# An antibody on the loops and helices of a glycoside hydrolase

The binder covered a glycine- and proline-rich loop, a neighboring stretch of arginine-bearing helices, and a charged patch with an aspartate beside a lysine. This surface belongs to a glycoside hydrolase family 104 protein from Betaproteobacteria, and the binder was an antibody Fv. Every structure here was predicted and every binding outcome was inferred from those models, with nothing measured.

Target sequence: MADTNVRAFLHVIRAGEGTADEDGYRRHFGGELFTDFSRHPNRAITKTLGDKQLTSTAAGAYQFLGRTWSECQAALNLPDFSPASQDLAAVFLIARRKGLEHAIAGRLEQAIAACANEWASLPGSPYGQPTKTLAQCHAVYKQHGGTYAPAASTLRRRSKQSRPTRQRWRRPRRPWNRTGFNSRRPTAAGLRERARPTLRCLATT

Starting antibody: VH: EVQLVESGGGLVQPGGSLRLSCAASGYTFSNYAINWVRQAPGKGLEWMGWIKADVGRIIYADSVKGRFTFSLDTSKSTAYLQMNSLRAEDTAVYYCARFYGKGSLDYWGQGTLVTVSS VL: DIQMTQSPSSLSASVGDRVTITCKASQNVYYELAWYQQKPGKAPKALIYSADELESGVPYRFSGSGSGTDFTLTISSLQPEDFATYYCQQTFSTTRTFGQGTKVEIK

Modelled complex:
Amino acid sequence: MADTNVRAFLHVIRAGEGTADEDGYRRHFGGELFTDFSRHPNRAITKTLGDKQLTSTAAGAYQFLGRTWSECQAALNLPDFSPASQDLAAVFLIARRKGLEHAIAGRLEQAIAACANEWASLPGSPYGQPTKTLAQCHAVYKQHGGTYAPAASTLRRRSKQSRPTRQRWRRPRRPWNRTGFNSRRPTAAGLRERARPTLRCLATT
Amino acid sequence: EVQLVESGGGLVQPGGSLRLSCAASGYTFSNYAINWVRQAPGKGLEWMGWIKADVGRIIYADSVKGRFTFSLDTSKSTAYLQMNSLRAEDTAVYYCARFYGKGSLDYWGQGTLVTVSS
Amino acid sequence: DIQMTQSPSSLSASVGDRVTITCKASQNVYYELAWYQQKPGKAPKALIYSADELESGVPYRFSGSGSGTDFTLTISSLQPEDFATYYCQQTFSTTRTFGQGTKVEIK
């Protein structure tokens, strides 16, 4: 089943990357369109960004660099650069950044923080590119049907020292991504893989 | 012209405190993370962390958590490094640097020397 | 934190030599690696980003290669101004850890 919160988060990314429109899946860095979905276009384009020129091969709805796309394509056995293949690759990158559990759960700001190293337009990105505000991201997320987890602060009160009495009636679940997503991502460089069970659910979207 | 200028270094006793400043000019300050990097005499570069104004995000290296605090004054385009409980091993040249794109620390200040000795 | 290990720690070379410095990451950083040059008494200068992209104004004798965990900086024909210490840095994670440095000295 396609995850509604993950889809809404994909729209947040697209809004920040300037690819939210109908033509977003076929947009180069700099805004020009391509027509061939058989492969990533891998075309280097130079654009002025801030006080420097930036040359990039970024393309598609999630502005995949050519080398990043090759890694995704190899890891997922993607047959083309179609919108469906692009969505799957974007989810793979979210998982690689440890944002997928947050996205599924509706912890939007945590998903944004996890993925800010992947997409420079996300709030809190360390890169020197313009970013969207959190308010803008929340608006897009809600517009596309995203829902929110219960407040995360209620789940982490036992880690603060303001209440020394420890209630141990609740065993923390092992975060499945600590062992399944943190280790061994397949790449074009032939990294050894551990099982990643959540990608199977997202491959049906 | 992009410029970063550190200031506030000097001699301080062990256990003391010192605040360093990094004044930035020539670019939109809030768009870039400011990284702090130090270098002990004769040693390599040690990344200490970064701070960015857009949502107030701060990342500390494990080696500096707890004793050192980053902050900003965006109205002055200035980043600050508050150092507390200083030790002799904190003796170093302290740099601030701007991170650009998915690339590198592209502009660095000249560095300011902090000496921790009695 | 991702640990970055450079080899060698130092080397001696003559003008005109080909110099190779390696950098190994403790985990996959894909292609997100930068190289810096530092001369005594000066701030570091960025040379390479994204493993193999030269910064503006950097001479073509500098080149980078590699991906994943293994990276190389090459100086094809060493010049007098290239005697310096070189650092790699991973730029993949939210941390930005440096290698320990490689000093290139005149023979």

Numbering runs sequentially along each chain rather than following an antibody scheme. Binder residues are marked VH or VL, and unmarked residues are the target's. Each mutant was built on the current lead, initially the starting antibody, and compared with it.

## VH near K52 and the central loop

The first mutant changed Y to F at position 100 of VH and R to L at position 96 of VL. The tyrosine had packed against K52 and hydrogen-bonded to the L49 backbone, while the arginine only grazed N117, P126 and Y127. Predicted affinity rose, and this became the current lead. In a shifted pose, VH F100 lay against K52 and R192, VH N31 reached G128, and VL L96 had no steady contact. The tyrosine hydroxyl was evidently dispensable, and removing a little-used charge near an arginine-rich surface may have helped.

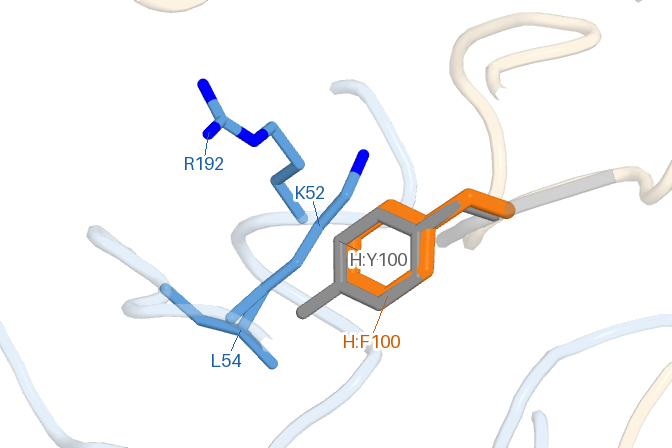
VH Y to F at position 100 near K52, L54 and R192, with the old binder laid onto the new pose (old side chain gray, new orange, target residues blue). These views use one predicted model apiece and draw its polar contacts as dashes; some don't hold up in repeat predictions, and the text doesn't count them.

The next combined three VH substitutions: R to K at position 57, F to Y at 99 and G to E at 103. The arginine had hydrogen-bonded to the backbones of A113 and G124, the phenylalanine rested on Y127, and the glycine had no steady partner. Computed binding went down sharply. VH K57 lost the G124 bond, VH Y99 moved onto P126, and VH E103 only brushed E193. Lysine probably could not span the backbone groups that arginine's broad tip had linked.

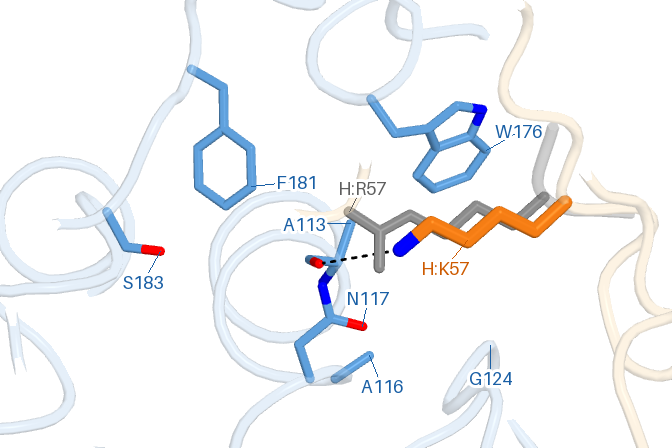
VH R to K at position 57, with A113, A116, N117 and G124.

Another mutant changed D to T at position 54 of VH and S to W at position 93 of VL. The aspartate had hydrogen-bonded to T131 and the G124 backbone, while the serine skimmed N117. Predicted affinity held about level, so the lead stayed. VH T54 lost those bonds, but VL W93 packed against K98, VL Y31 against E71 and VL F92 against R96. The gains may have offset the loss.

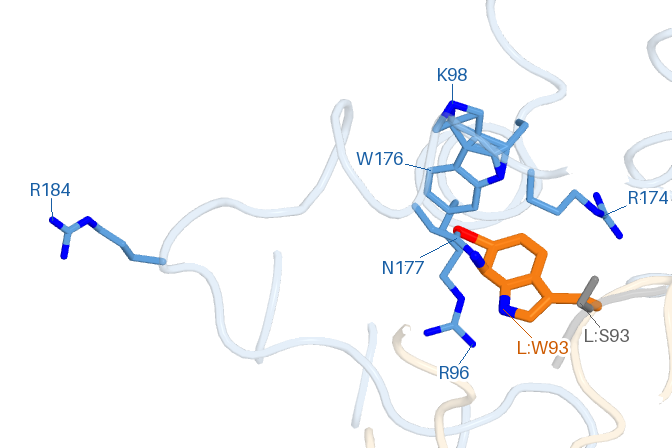
VL S to W at position 93, with R96 and K98.

Two VH substitutions followed, Y to G at position 32 and D to S at 54, replacing the ring on G128 and the link to G124 and T131. The pair was expected to hurt badly. The complex could not be modelled with confidence, so there were no new contacts to read. Trimming both side chains may have left too little hold on the loop.

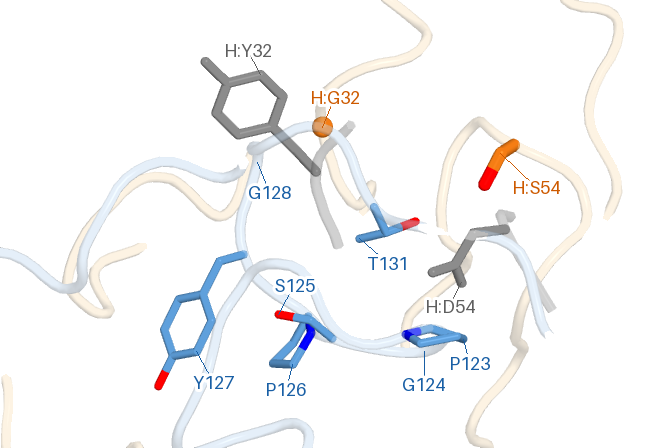
VH Y to G at position 32 and D to S at 54, with G124, G128 and T131.

## The helical face and the loop beside it

VH then took Y to H at position 27, while VL took Y to Q at 30 and Y to K at 31. These tyrosines had grazed D51, packed on R96 and packed on R67, respectively. Predicted affinity fell steeply, and no reliable pose emerged. Aromatic rings pair well with arginine, whereas a lysine near R67 could be repelled.

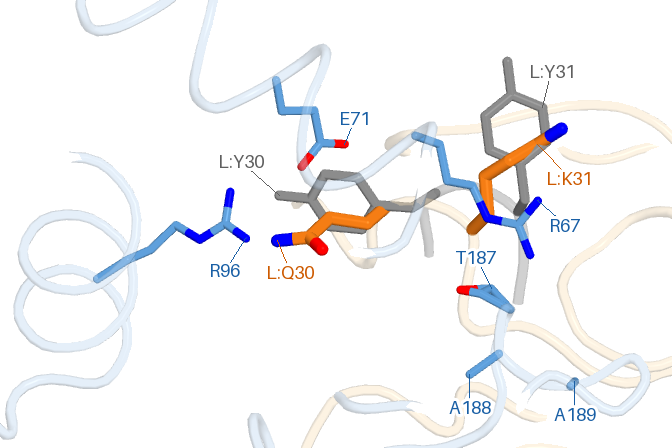
VL Y to Q at position 30 and Y to K at 31, with R67, E71 and R96.

The following mutant changed D to H at position 54 and R to L at 57 in VH, plus F to W at 92 in VL. The VH pair had hydrogen-bonded to A113, G124 and T131, and the phenylalanine held R97 through both ring and backbone. Computed binding dropped a long way. VL W92 kept R97 and added R96 and N117, but VH H54 only brushed T131 and VH L57 merely packed on G124. Losing hydrogen bonds from both VH positions probably outweighed the extra packing.

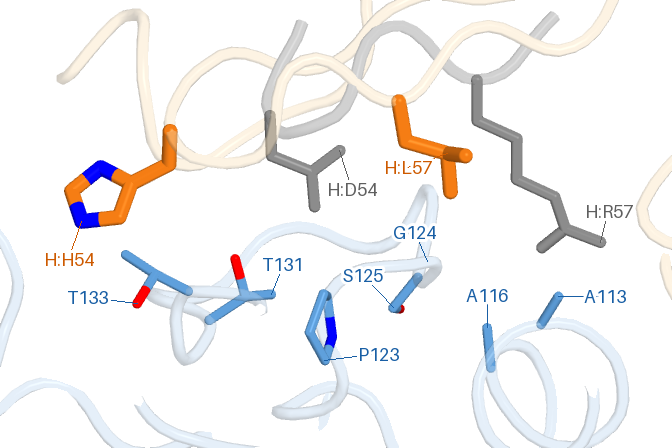
VH D to H at position 54 and R to L at 57, with A113, G124 and T131.

Next came Y to R at position 32 of VH and D to L at position 52 of VL. The tyrosine had covered G128, and the aspartate formed a salt bridge with R67. This was expected to hurt severely, and the model gave no trustworthy placement. Adding a positive charge while removing a negative one may suit this basic surface poorly.

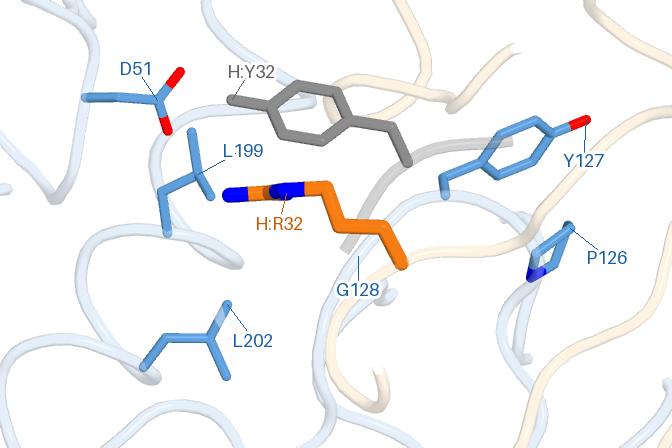
VH Y to R at position 32, with P126, Y127 and G128.

## The VH CDR3 loop and its VL neighbors

One mutant changed F to M at position 99 and G to L at 101 in VH, along with S to D at 93 in VL. The phenylalanine had packed on Y127, the glycine lightly touched Y127, G128 and R185, and the serine grazed N117. Computed binding went up, and all three substitutions passed into the current lead. VH M99 covered both P126 and Y127. VH L101 packed against L54, Y127 and Q129 and made a backbone-to-backbone hydrogen bond with Y127, while VL D93 remained peripheral. Better hydrophobic filling around Y127 was the likely reason, though no substitution was tested alone.

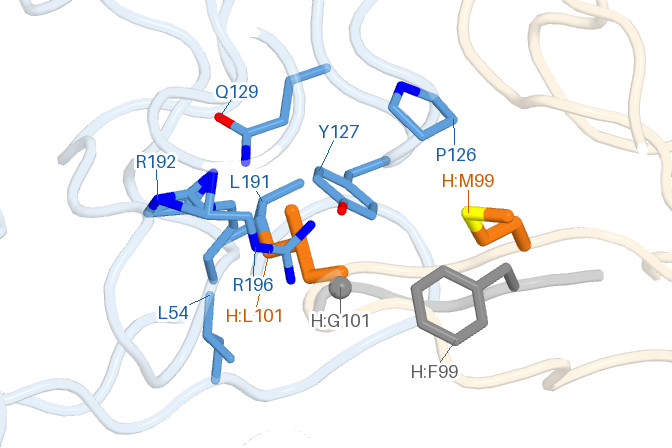
VH F to M at position 99 and G to L at 101, with L54, P126, Y127 and Q129.

On that background, VH received Y to E at position 32 and F to Y at 100, and VL received T to R at 91. The old residues had rested on G128, packed on K52 and skimmed Y127, respectively. Predicted affinity fell heavily. VL R91 hydrogen-bonded to Y127, but VH E32 barely reached the loop and VH Y100 moved to G128. VH L101 also left L54, and VL E55 lost a salt bridge to K52, suggesting that the shifted pose had loosened that side.

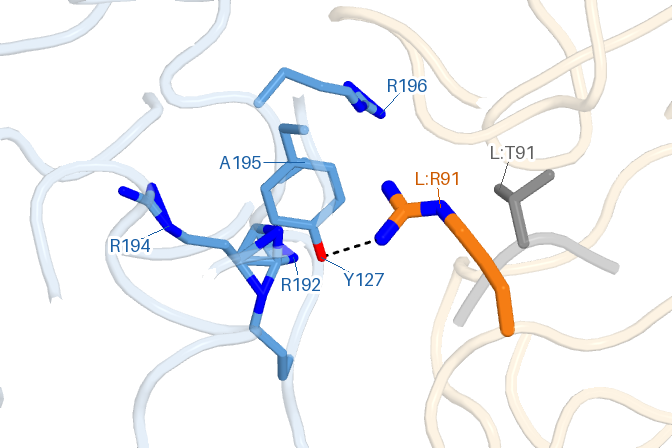
VL T to R at position 91, with Y127, R192 and R194.

Another combination was M to Y at position 99 and F to L at 100 in VH, with Y to S at 31 in VL. The methionine had covered P126 and Y127, the phenylalanine K52, and the tyrosine R67. Computed binding declined. Both VH replacements kept their partners and VL S31 hydrogen-bonded to R67, but the VL E55 bridge to K52 disappeared. The smaller side chains may have covered K52 and R67 less well.

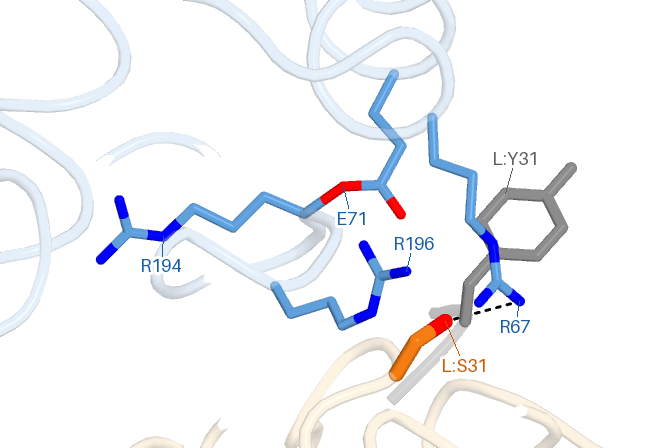
VL Y to S at position 31, with R67 and E71.

The next mutant paired R to N at position 98 of VH with S to H at 50 and F to Q at 92 of VL. The arginine had formed a salt bridge with D51, though close to the like charge of K52. The serine's backbone bonded to R67, and the phenylalanine held R97. Together these were expected to hurt greatly. Both VL backbone bonds survived and VL H50 reached T198, but VL Q92 stopped packing and VH N98 had no steady partner. VH N31 and VH A33 also lost backbone bonds to G128 and P126, which new bonds nearby apparently did not make up for.

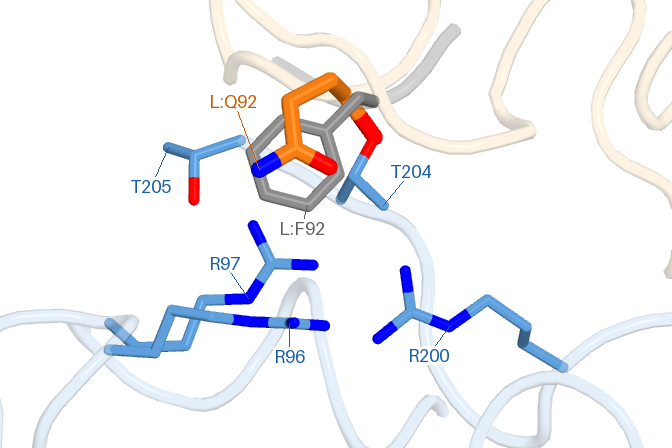
VL F to Q at position 92, with R96 and R97.

VH then took F to V at position 100 and G to Y at 103, and VL took Y to N at 30. Beforehand, these residues had packed on K52, grazed Y127 and packed on R96, respectively. Predicted affinity ended far lower. VH V100 still met K52 and VH Y103 packed on Y127, while VL N30 left R96 for R194. Losing both original rings could have been costly, although the contacts did not explain so large a fall.

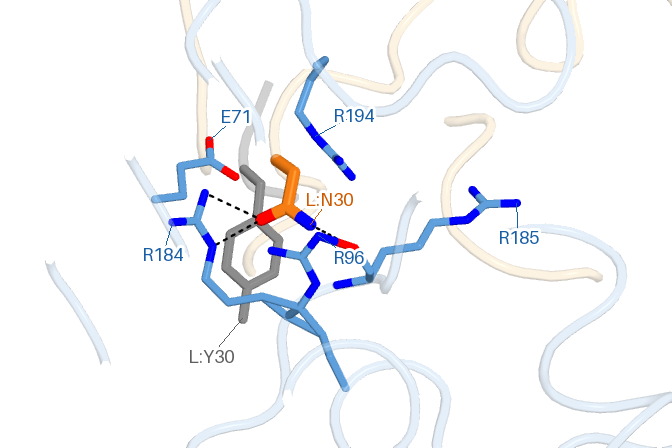
VL Y to N at position 30, with R96 and R194.

## Around P126, R97 and R67

Three VH substitutions came together: A to K at position 33, K to Y at 52 and D to Y at 54. The alanine had packed on P126 and bonded to its backbone, the lysine bonded to the S125 backbone, and the aspartate to G124 and T131. Computed binding plunged, leaving no dependable pose. So much bulk probably crowded a close-fitting polar contact.

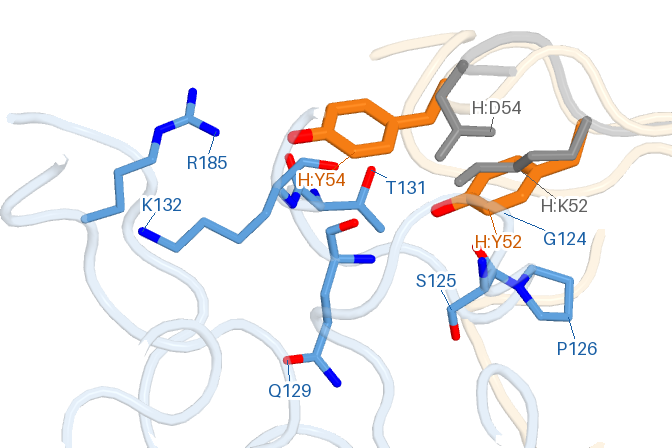
VH K to Y at position 52 and D to Y at 54 near G124, S125 and T131, with the mutant laid onto the earlier design's pose.

A further mutant changed A to M at position 33 of VH, with T to S at 91 and F to L at 92 of VL. The alanine had sat against P126, the threonine grazed Y127, and the phenylalanine held R97. Predicted affinity fell a great deal. VH M33 packed on P126 without the backbone bond, VH W50 lost P126, and VH R57 lost G124. Methionine may have pushed the loop away. Meanwhile, VL S91 lost contact and VL L92 only skimmed R97.

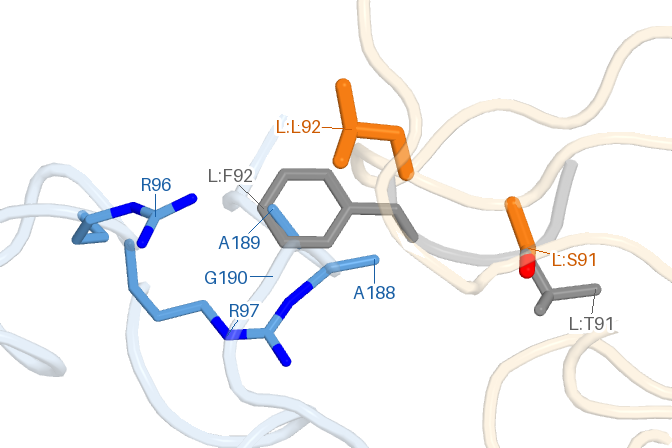
VL T to S at position 91 and F to L at 92, with R96 and R97.

Next, D to N at position 54 of VH joined Y to F at 31 and S to N at 50 of VL. The aspartate had bonded to G124 and T131, while both VL residues engaged R67. The combination was expected to hurt. VL F31 spread across L65, R67, T68 and E71, and VL N50 kept the backbone bond, but VH N54 barely reached T131. Here the added packing seemingly did not repay the lost hydrogen bonds.

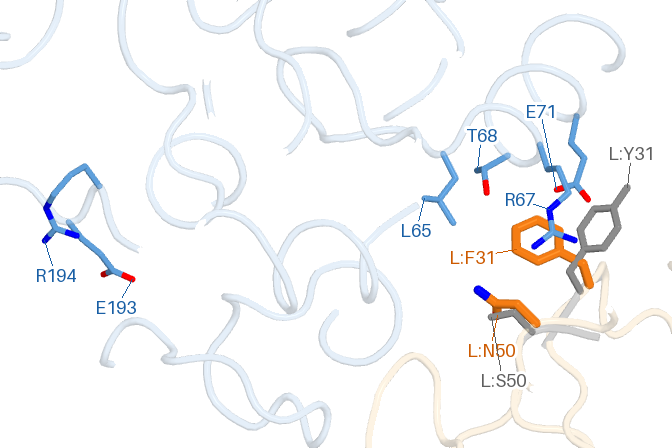
VL Y to F at position 31 and S to N at 50, with L65, R67, T68 and E71.

## The flanks of the central loop

Another VH pair was V to F at position 55 and R to N at 98. The valine had nestled against P123 and L134, and the arginine bridged to D51. Computed binding went far down. VH F55 added A113 and G124, but VH N98 again had no steady partner, and VH N31 and VH A33 again lost their backbone bonds. The repeat suggested that asparagine at VH 98 unsettled the fit along the loop.

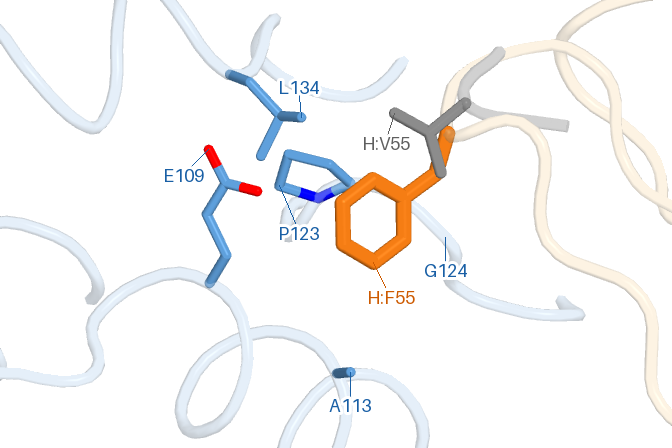
VH V to F at position 55, with A113, P123, G124 and L134.

VH also received Y to M at position 32 and D to P at 106, alongside S to V at position 50 of VL. The tyrosine had covered G128, the aspartate formed a salt bridge with K52, and the serine's backbone bonded to R67. Predicted affinity was essentially unchanged, and the lead was kept. VL V50 preserved its bond, but neither VH replacement made steady contact. The D51 salt bridge and the VH N31 and VH A33 backbone bonds also went. VH Y27 stepped in to pack on and hydrogen-bond to G128, which may have compensated in part.

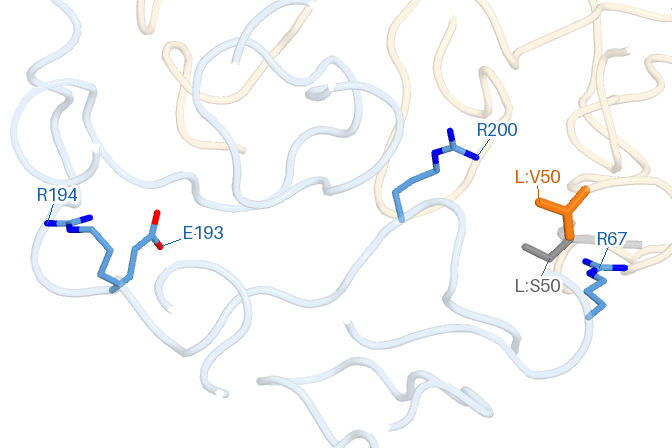
VL S to V at position 50, with R67, E193 and R194.

## What this surface favors

The best design carried M99, F100 and L101 in VH and D93 and L96 in VL. Its predicted affinity was far above that of the start, with a confidently modelled interface.

Final antibody: VH: EVQLVESGGGLVQPGGSLRLSCAASGYTFSNYAINWVRQAPGKGLEWMGWIKADVGRIIYADSVKGRFTFSLDTSKSTAYLQMNSLRAEDTAVYYCARMFLKGSLDYWGQGTLVTVSS VL: DIQMTQSPSSLSASVGDRVTITCKASQNVYYELAWYQQKPGKAPKALIYSADELESGVPYRFSGSGSGTDFTLTISSLQPEDFATYYCQQTFDTTLTFGQGTKVEIK

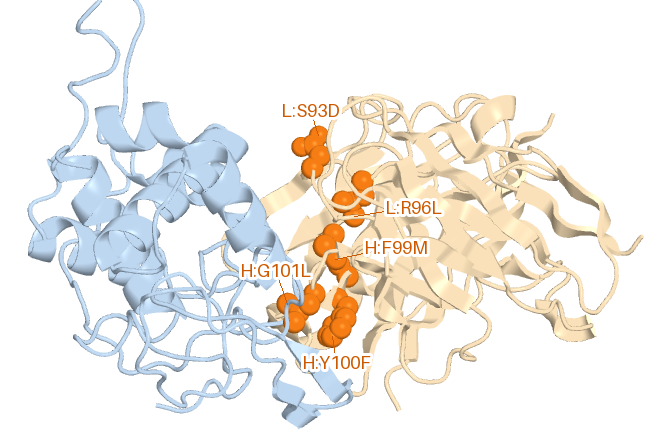
The whole final complex, with the target pale blue, the binder pale orange and side chains that differ from the start as orange spheres.

Because substitutions came in groups, preferences at single positions remain inferences. The predictions favored a close fit along the loop from P123 to T131: hydrophobic VH M99 and VH L101 around Y127, a small VH A33 against P126, and VH K52 and VH R57 bonding to the exposed backbone. VH D54 added hydrogen bonds, though threonine was tolerated in one combination.

On the flanks, the models favored VH F100 against K52, arginine at VH 98 near D51, aromatic rings at VL 30, 31 and 92 against R96, R67 and R97, and an acidic VL D52 facing R67. VL 50 bonded through its backbone, and VL 93 accepted varied side chains.

The predictions argued against bulk at VH 33, charge at VH 32, tyrosine at VH 99, asparagine at VH 98, and giving up the rings that faced the arginines. Extra contacts alone were a poor guide, since several mutants gained packing yet lost computed affinity as their hydrogen bonds to the loop broke.